Designing a minibinder against a Paucidesulfovibrio anti-sigma factor antagonist

The target is the anti-sigma factor antagonist from Paucidesulfovibrio: MEFTVLEDTDGLRRVVLSGRMDAAGIKEIETAFNEAVGQSPHSVVADMGDVAFMASMGMGLLLRNARELAAQEKRLVLYRPQELVEEVMQIAGLQRLIPIEHDPDQAAARAKEA

The starting binder is: SKKERLKLILEMLKDGPEDEEFLQKAFKIVDSVPESDIDKIVDKLEEFFKEHEGKFTISIEEFEKIVESVEESN

Modelled complex:
Amino acid sequence: MEFTVLEDTDGLRRVVLSGRMDAAGIKEIETAFNEAVGQSPHSVVADMGDVAFMASMGMGLLLRNARELAAQEKRLVLYRPQELVEEVMQIAGLQRLIPIEHDPDQAAARAKEA
Amino acid sequence: SKKERLKLILEMLKDGPEDEEFLQKAFKIVDSVPESDIDKIVDKLEEFFKEHEGKFTISIEEFEKIVESVEESN
């Protein structure tokens, strides 16, 4: 599990997630992810196109960071999760708490609405 | 198949080292139910998480109750 923080542009931070968002992967990146996303100076778009697996701890990490951003009037938006990962998030109700978009311009617009 | 899809979903709802025991038990339950009940089980899982916003895992006892509720409605 790894993530990359892209250069901030137009008042927006983009991060790219890859691998398995399970308990082991989250424990390895959790501190760095919270610093990069939850404490970001901008709203965040998280590109999930290369996330192959999402577990409950992964959804918990995303929600924690979304709430931290919301406390600073910023937003986390999830971009293009794979079909099964998105279905699991939908069953767990995460889509009601964090916006999910499949169009890159809509993801950016949703993030900036905060 | 619907059963294989539900098993993948349950694997993603696992939480920590206890997940192997959960999955072993949950997969046996999924294998034993009619294929026609799988969509109903998924619907009940969605209702469960809607009632517990912010929760992203389910215990084997909670999953068993969901399956029992689908069986009773048949």
């Amino acid at each position: 599990m790894e993530f990359t923080v892209l250069e901030d542009t137009d008042g927006l931070r983009r991060v790219v997630l890859s691998g398995r968002m399970d308990a082991a992967g989250i424990k390895e990146i959790e501190t760095a992810f919270n610093e990069a996303v939850g404490q970001s100076p901008h709203s965040v778009v998280a590109d999930m196109g290369d996330v192959a697996f999402m577990a409950s701890m992964g959804m918990g990490l995303l929600l924690r960071n979304a709430r931290e951003l919301a406390a600073q009037e910023k937003r986390l938006v999830l971009y293009r999760p794979q079909e099964l990962v998105e279905e699991v998030m939908q069953i767990a109700g995460l889509q009601r708490l964090i916006p999910i978009e499949h169009d890159p311009d809509q993801a950016a617009a949703r993030a900036k609405e905060a | 198949s619907k059963k294989e899809r539900l098993k993948l979903i349950l694997e993603m709802l696992k939480d920590g080292p206890e997940d192997e025991e959960f999955l072993q038990k949950a997969f046996k339950i999924v294998d034993s139910v009619p294929e026609s009940d799988i969509d109903k089980i998924v619907d009940k899982l969605e209702e469960f998480f809607k009632e517990h916003e912010g929760k992203f895992t389910i215990s084997i006892e909670e999953f068993e109750k969901i399956v029992e509720s689908v069986e009773e409605s048949n």

All structures and binding effects here are computed estimates that await experimental confirmation.

What happens to binding when the starting binder takes Arg5Leu and Glu46Pro?

Result: It likely goes down. Arg5, in the binder's first helix, forms a salt bridge with target Glu87 and lies against target Leu84. Leucine has no charge and only grazes both. Pro46 still meets target Ile91, but may strain the binder's third helix.

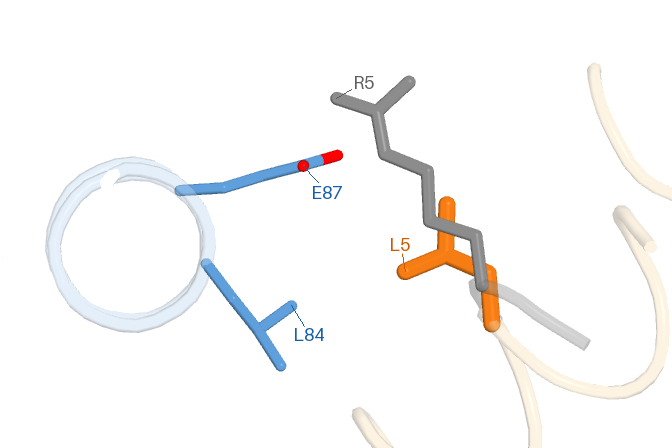
Arg5Leu is shown with the old side chain gray, the new one orange, and target Leu84 and Glu87 blue. These views use one predicted model apiece and draw its polar contacts as dashes; the text counts only contacts that most of the models share.

How do Leu13Val and Lys50Arg look for binding?

Result: Poor; predicted binding deteriorates. Binder Val13 loses a faint contact with target Ser56, and nearby binder Ile9 leaves target Glu87 and Val88. Arg50 puts its positive charge close to target Arg96, so repulsion may contribute.

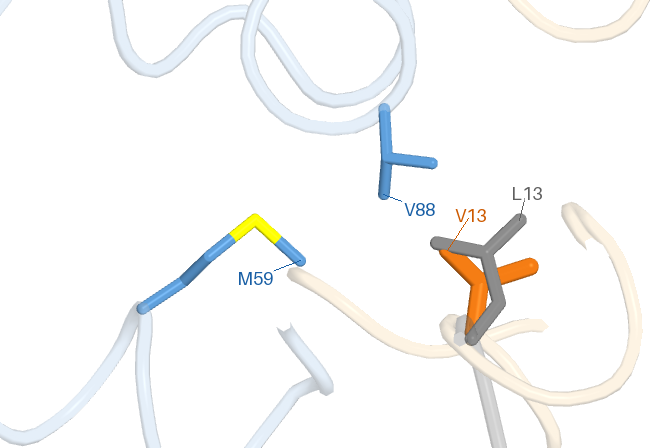
Leu13Val is shown beside target Met59 and Val88.

What outcome is expected from Leu13Lys with Phe49Met?

Result: Binding is likely much impaired relative to the start. Binder Met49 still meets target Ile91 and Ala92, but Lys13 finds no stable partner, and binder Met12 loses target Phe53 and Met54. A charge at position 13 may unsettle this hydrophobic patch.

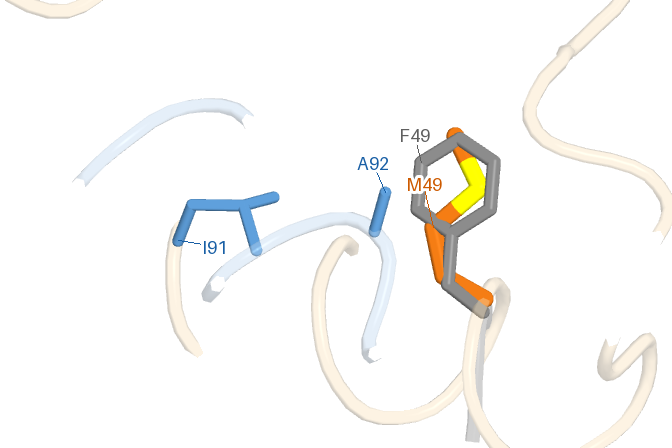
Phe49Met is shown beside target Ile91 and Ala92.

Is the mutant with Glu46Asp and Phe56Trp a poorer binder?

Result: Yes, it is predicted to be far poorer. Binder Trp56 keeps phenylalanine's partners, but the shorter Asp46 only skims target Ile91, and the binder's backbone hydrogen bonds to target Ser56 disappear. The larger ring may nudge the binder out of place.

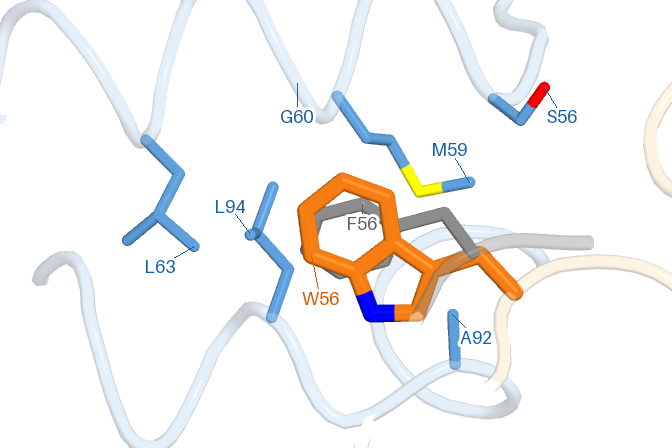
Phe56Trp is shown among target Ser56, Met59, Gly60, Leu63, Ala92 and Leu94.

If we introduce Phe56Leu and Val67Leu, does binding go down?

Result: Yes, it is expected to drop. From a binder loop, Phe56 spans target Ser56, Met59, Gly60, Leu63, Ala92 and Leu94. Leucine retains only Met59, suggesting that it is too small for this surface. Binder position 67 has no lasting contact either way.

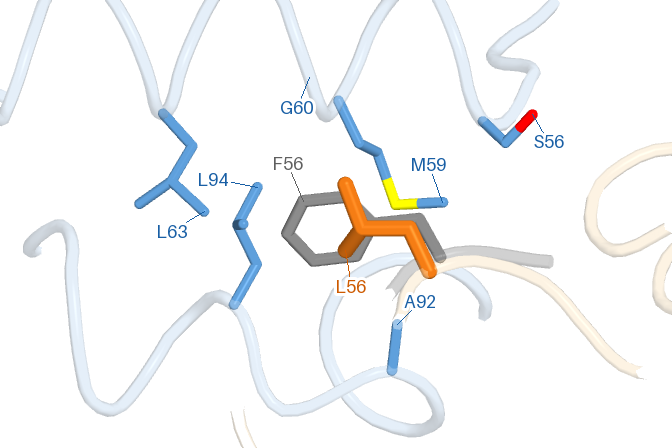
Phe56Leu is shown among target Ser56, Met59, Gly60, Leu63, Ala92 and Leu94.

What is the net effect of Leu8Gln and Glu46Arg?

Result: A predicted gain in binding, and both are carried forward. Binder Gln8 rests on target Leu84 and Arg46 on target Ile91, as their predecessors do, so the contacts leave the gain unexplained.

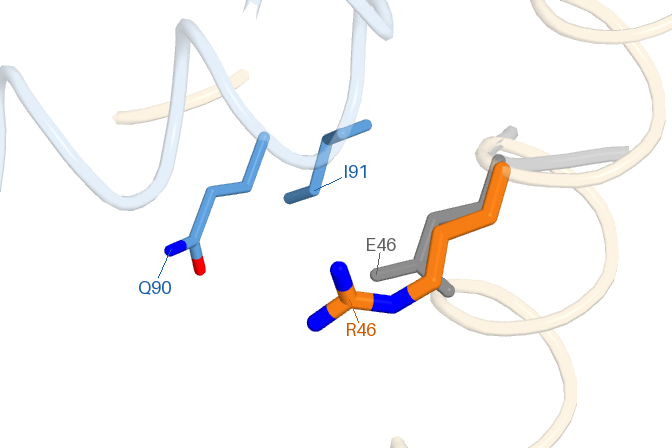
Glu46Arg is shown beside target Gln90 and Ile91.

What happens to binding on adding Asp15Pro and Leu45Met?

Result: It likely goes up, and both replacements stay. Binder Met45 settles against target Ile91, which leucine hardly reaches. Pro15 has no stable target contact but may stiffen its loop, where binder Pro17 now meets target Ala23. Either replacement could be responsible.

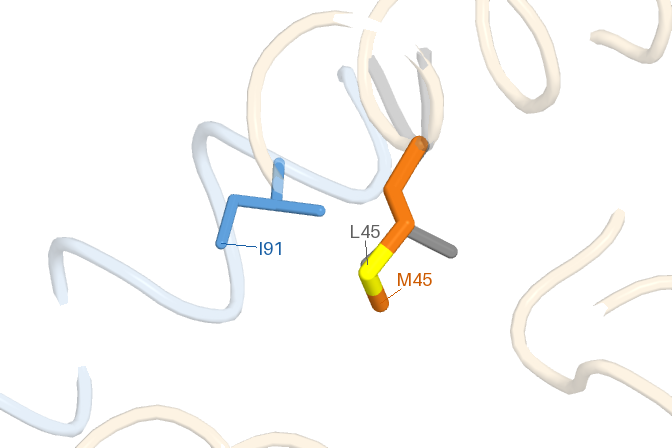
Leu45Met is shown beside target Ile91.

How does the mutant with Arg5Met, Glu11Asp, Arg46Lys and Phe56His look?

Result: Very poor; modelled binding deteriorates sharply. Binder Met5 cannot form the salt bridge to target Glu87. His56 hydrogen-bonds to the backbone of target Ser56 but gives up target Gly60, Leu63, Ala92 and Leu94, perhaps being too polar for them. Binder Asp11 and Lys46 keep their partners.

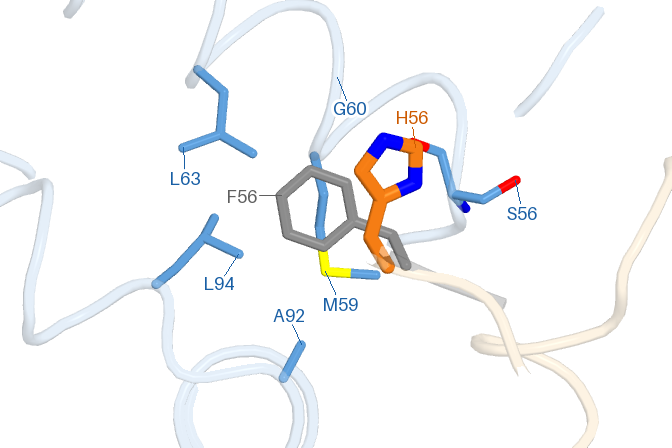
Phe56His is shown among target Ser56, Met59, Gly60, Leu63, Ala92 and Leu94.

What should we expect from Arg5Met, Phe49Glu, Phe56His and Thr57Asn?

Result: Binding is likely much impaired relative to the best design so far. The binder cannot be placed reliably, so its new contacts are unknown. Plausibly, glutamate is a costly substitute for the ring covering the nonpolar target Ile91 and Ala92, compounding the loss of binder Arg5 and Phe56.

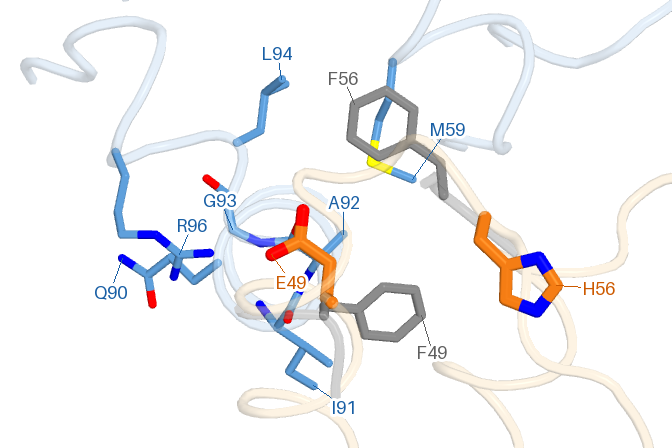
Phe49Glu and Phe56His are laid onto the earlier design's pose, with target Met59, Gln90, Ile91, Ala92, Gly93, Leu94 and Arg96.

Do Gln8Met, Met12Trp, Met45Glu and Lys50Pro make a poorer binder?

Result: Yes, a far poorer one by prediction. No trustworthy arrangement of the complex emerges. Tryptophan may overfill the space binder Met12 occupies among target Phe53, Met54, Leu84 and Val88. Glu45 would bring charge to target Ile91, and Pro50 could disrupt the binder's third helix.

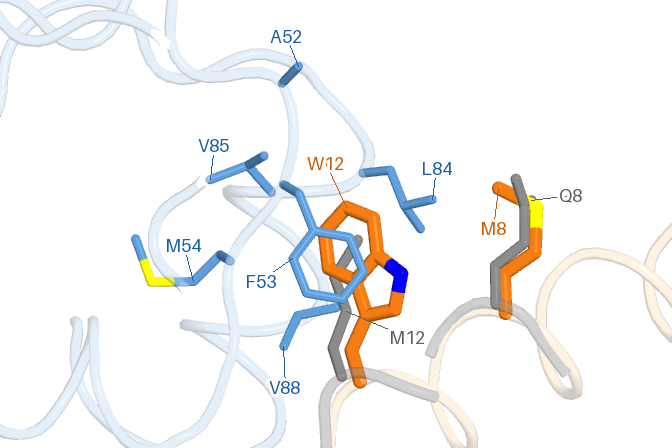
Met12Trp and Gln8Met are shown with target Ala52, Phe53, Met54, Leu84, Val85 and Val88.

If we introduce Arg46Thr and Phe49Trp, does binding go down?

Result: Yes, it is expected to drop steeply. The binder's short Thr46 only grazes target Gln90 and Ile91, whereas arginine lies against Ile91. Binder Trp49 still covers target Ile91 and Ala92, but its neighbour Lys50 loses target Arg96, perhaps displaced by the bulkier ring.

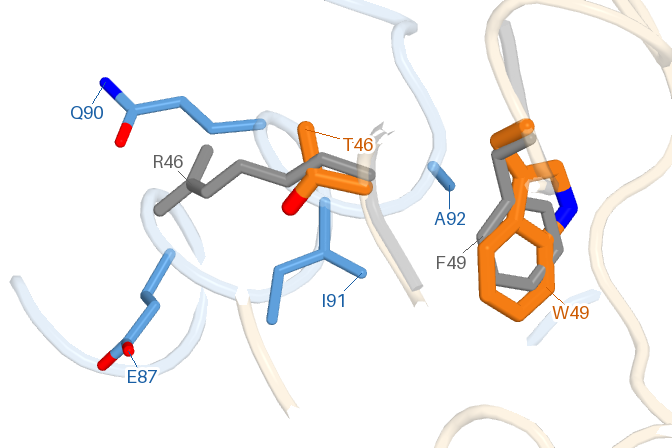
Phe49Trp and Arg46Thr are shown with target Glu87, Gln90, Ile91 and Ala92.

What is the net effect of Lys14Gln, Lys28Ser, Val33Leu and Thr57Ser?

Result: A net gain in predicted binding, and all four are kept. Binder Gln14 newly brushes target Ser56, binder Ser57 touches it as lightly as threonine does, and positions 28 and 33 have no lasting target contact. These small differences do not explain the gain.

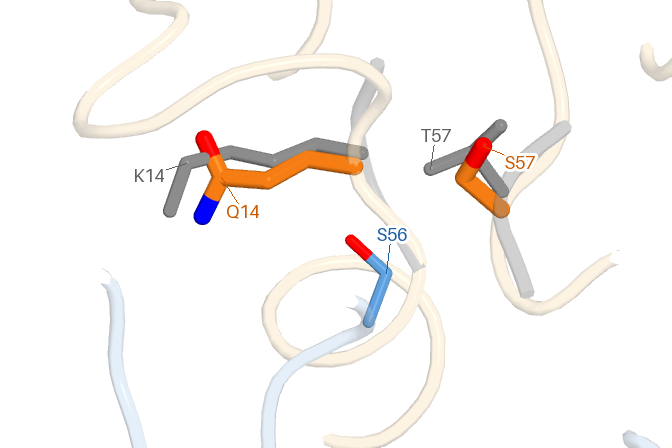
Thr57Ser and Lys14Gln are shown beside target Ser56.

What happens to binding in the mutant with Arg5Val and Phe56Tyr?

Result: It likely goes far down. Binder Val5 forfeits the salt bridge to target Glu87 and scarcely reaches target Leu84. Binder Tyr56 keeps most of phenylalanine's partners but loses target Leu94. Its hydroxyl may be unwelcome on this largely nonpolar surface.

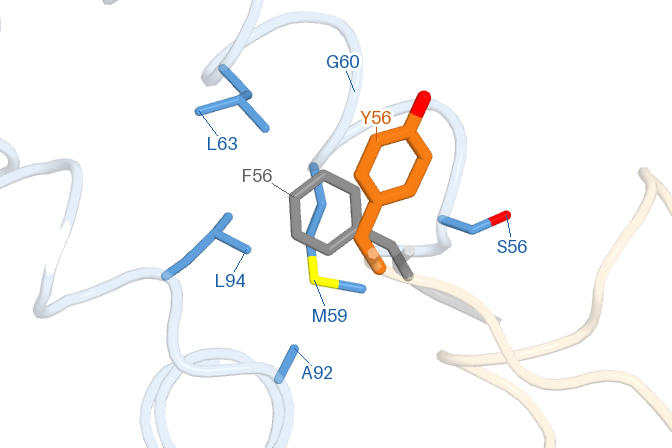
Phe56Tyr is shown among target Ser56, Met59, Gly60, Leu63, Ala92 and Leu94.

How do Gln14Leu, Arg46Lys, Lys50Arg and Lys55Leu look for binding?

Result: Poor; computed binding deteriorates. Binder Leu14 loses the light touch on target Ser56, and Arg50 meets target Arg96 more loosely than lysine does. Binder Lys46 still rests on target Ile91, and position 55 skims target Ala92 either way. No single cause stands out.

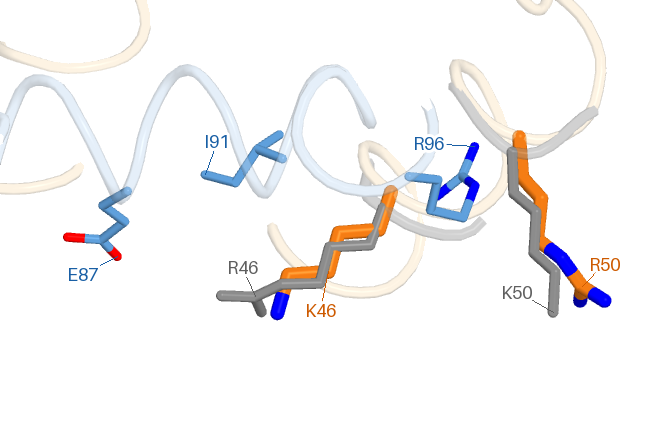
Arg46Lys and Lys50Arg are shown with target Glu87, Ile91 and Arg96.

What outcome is expected from Arg5Lys with Val42Ile?

Result: Binding is likely much impaired relative to the best design so far. Binder Lys5 preserves the salt bridge to target Glu87, but the binder shifts. Its positions 42 and 46 leave target Ile91, and its Lys65 and Ile66 move in. Even conservative replacements can rearrange a modelled interface.

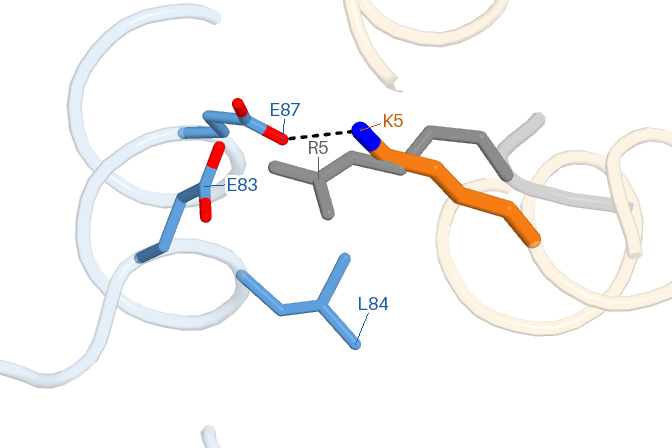
Arg5Lys is shown beside target Glu83, Leu84 and Glu87.

Is the mutant with Glu11Asp and Phe56Tyr a poorer binder?

Result: Yes, it is predicted to be poorer. Binder Asp11 stays against target Phe53, while Tyr56 trades target Gly60 for Ala92. That modest exchange explains little, though burying the hydroxyl may carry a cost.

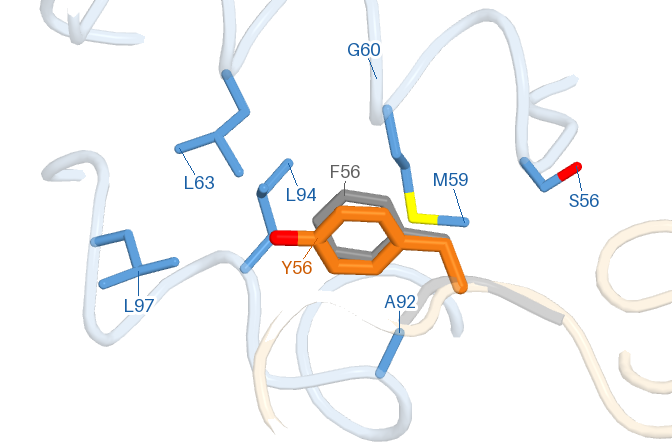
Phe56Tyr is shown among target Ser56, Met59, Gly60, Leu63, Ala92, Leu94 and Leu97.

If we pair Arg5Lys with Phe56Tyr, does binding go down?

Result: Yes, modelled binding drops sharply. Binder Lys5 keeps the salt bridge, but Tyr56 loses target Leu94 and Lys50 loses target Arg96. Binder Ile9 leaves target Glu87 in both Lys5 mutants, hinting that arginine's shape matters as well as its charge.

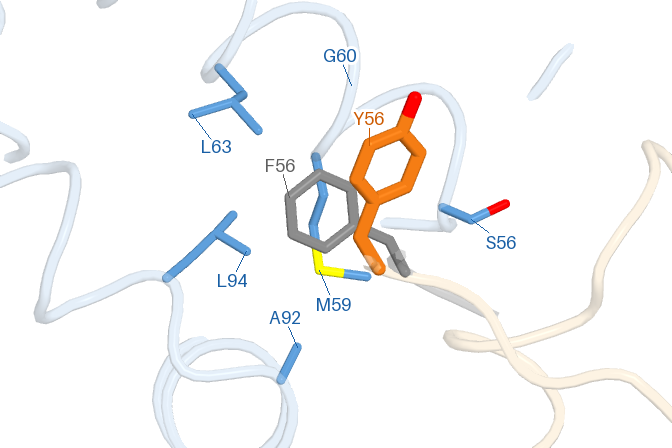
Phe56Tyr is shown among target Ser56, Met59, Gly60, Leu63, Ala92 and Leu94.

What is the net effect of Val42Thr and Ser57Asp?

Result: Essentially no net effect is predicted, and neither is kept. Binder Thr42, similar to valine in size and branching, still rests on target Ile91. Binder Asp57 only brushes target Ser56, as serine does, which may be why its charge is tolerated.

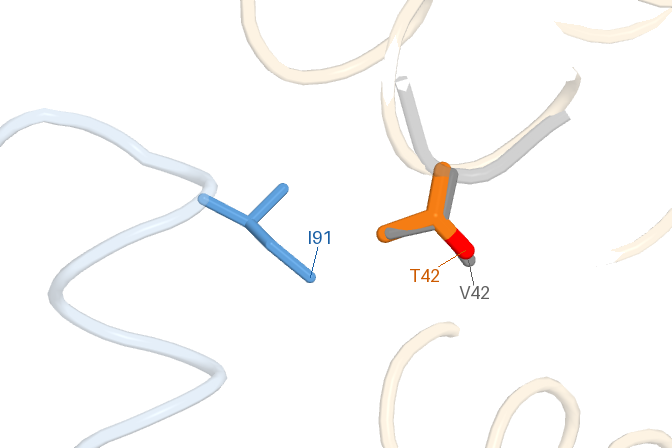
Val42Thr is shown beside target Ile91.

What happens to binding with Ile9Met, Glu11Lys, Leu13Val and Gln14Arg?

Result: It likely falls a long way. Binder Met9 keeps target Glu87, Val88 and Ile91, Lys11 keeps target Phe53, and Arg14 still brushes target Ser56. The shorter Val13 loosens leucine's hold on target Val88, but the contacts alone do not account for so large a loss.

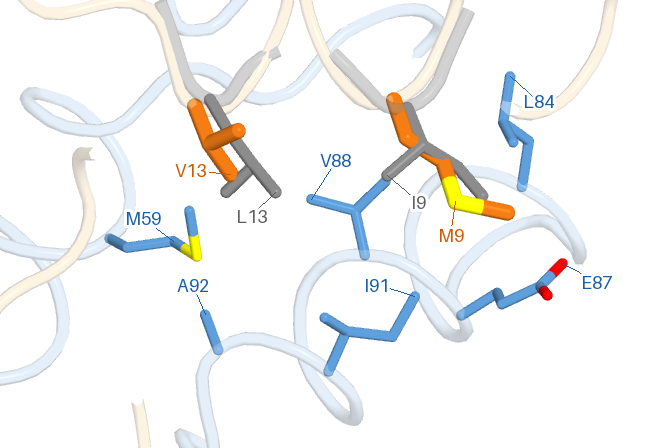
Ile9Met and Leu13Val are shown with target Met59, Leu84, Glu87, Val88, Ile91 and Ala92.

The best design overall is: SKKERLKQILEMLQPGPEDEEFLQKAFSIVDSLPESDIDKIVDKMREFFKEHEGKFSISIEEFEKIVESVEESN

It carries Leu8Gln, Lys14Gln, Asp15Pro, Lys28Ser, Val33Leu, Leu45Met, Glu46Arg and Thr57Ser. Its interface is confidently modelled, and it is predicted to bind far better than the start.

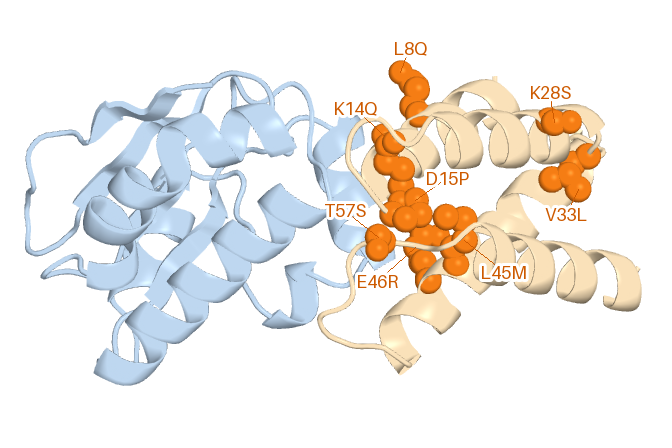
The whole final complex is shown with the target pale blue, the binder pale orange, and side chains that differ from the start as orange spheres.

The predictions favor a binder that covers this target's nonpolar surface with closely fitted side chains, supported by salt bridges. On the binder's first helix, that means Arg5 paired with target Glu87, and hydrophobic Ile9, Met12 and Leu13 around target Val88, with Met12 also reaching target Phe53, Met54 and Leu84. On the third helix, target Ile91 is best covered by a small branched valine or threonine at 42, the long Met45 and Arg46, and the ring of Phe49. Binder Lys50 lies against target Arg96 while acidic Glu53 pairs with it, and binder Phe56 fills the surface around target Met59, Leu63 and Leu94.

The predictions disfavor replacing binder Arg5, even with lysine, or exchanging Phe56 for something smaller, larger or more polar. They also caution against tryptophan at binder positions 12 or 49, valine or lysine at 13, glutamate at 45 or 49, short side chains at 46, arginine at 50, and proline in the third helix. Because every mutant combines replacements, each of these preferences remains an inference.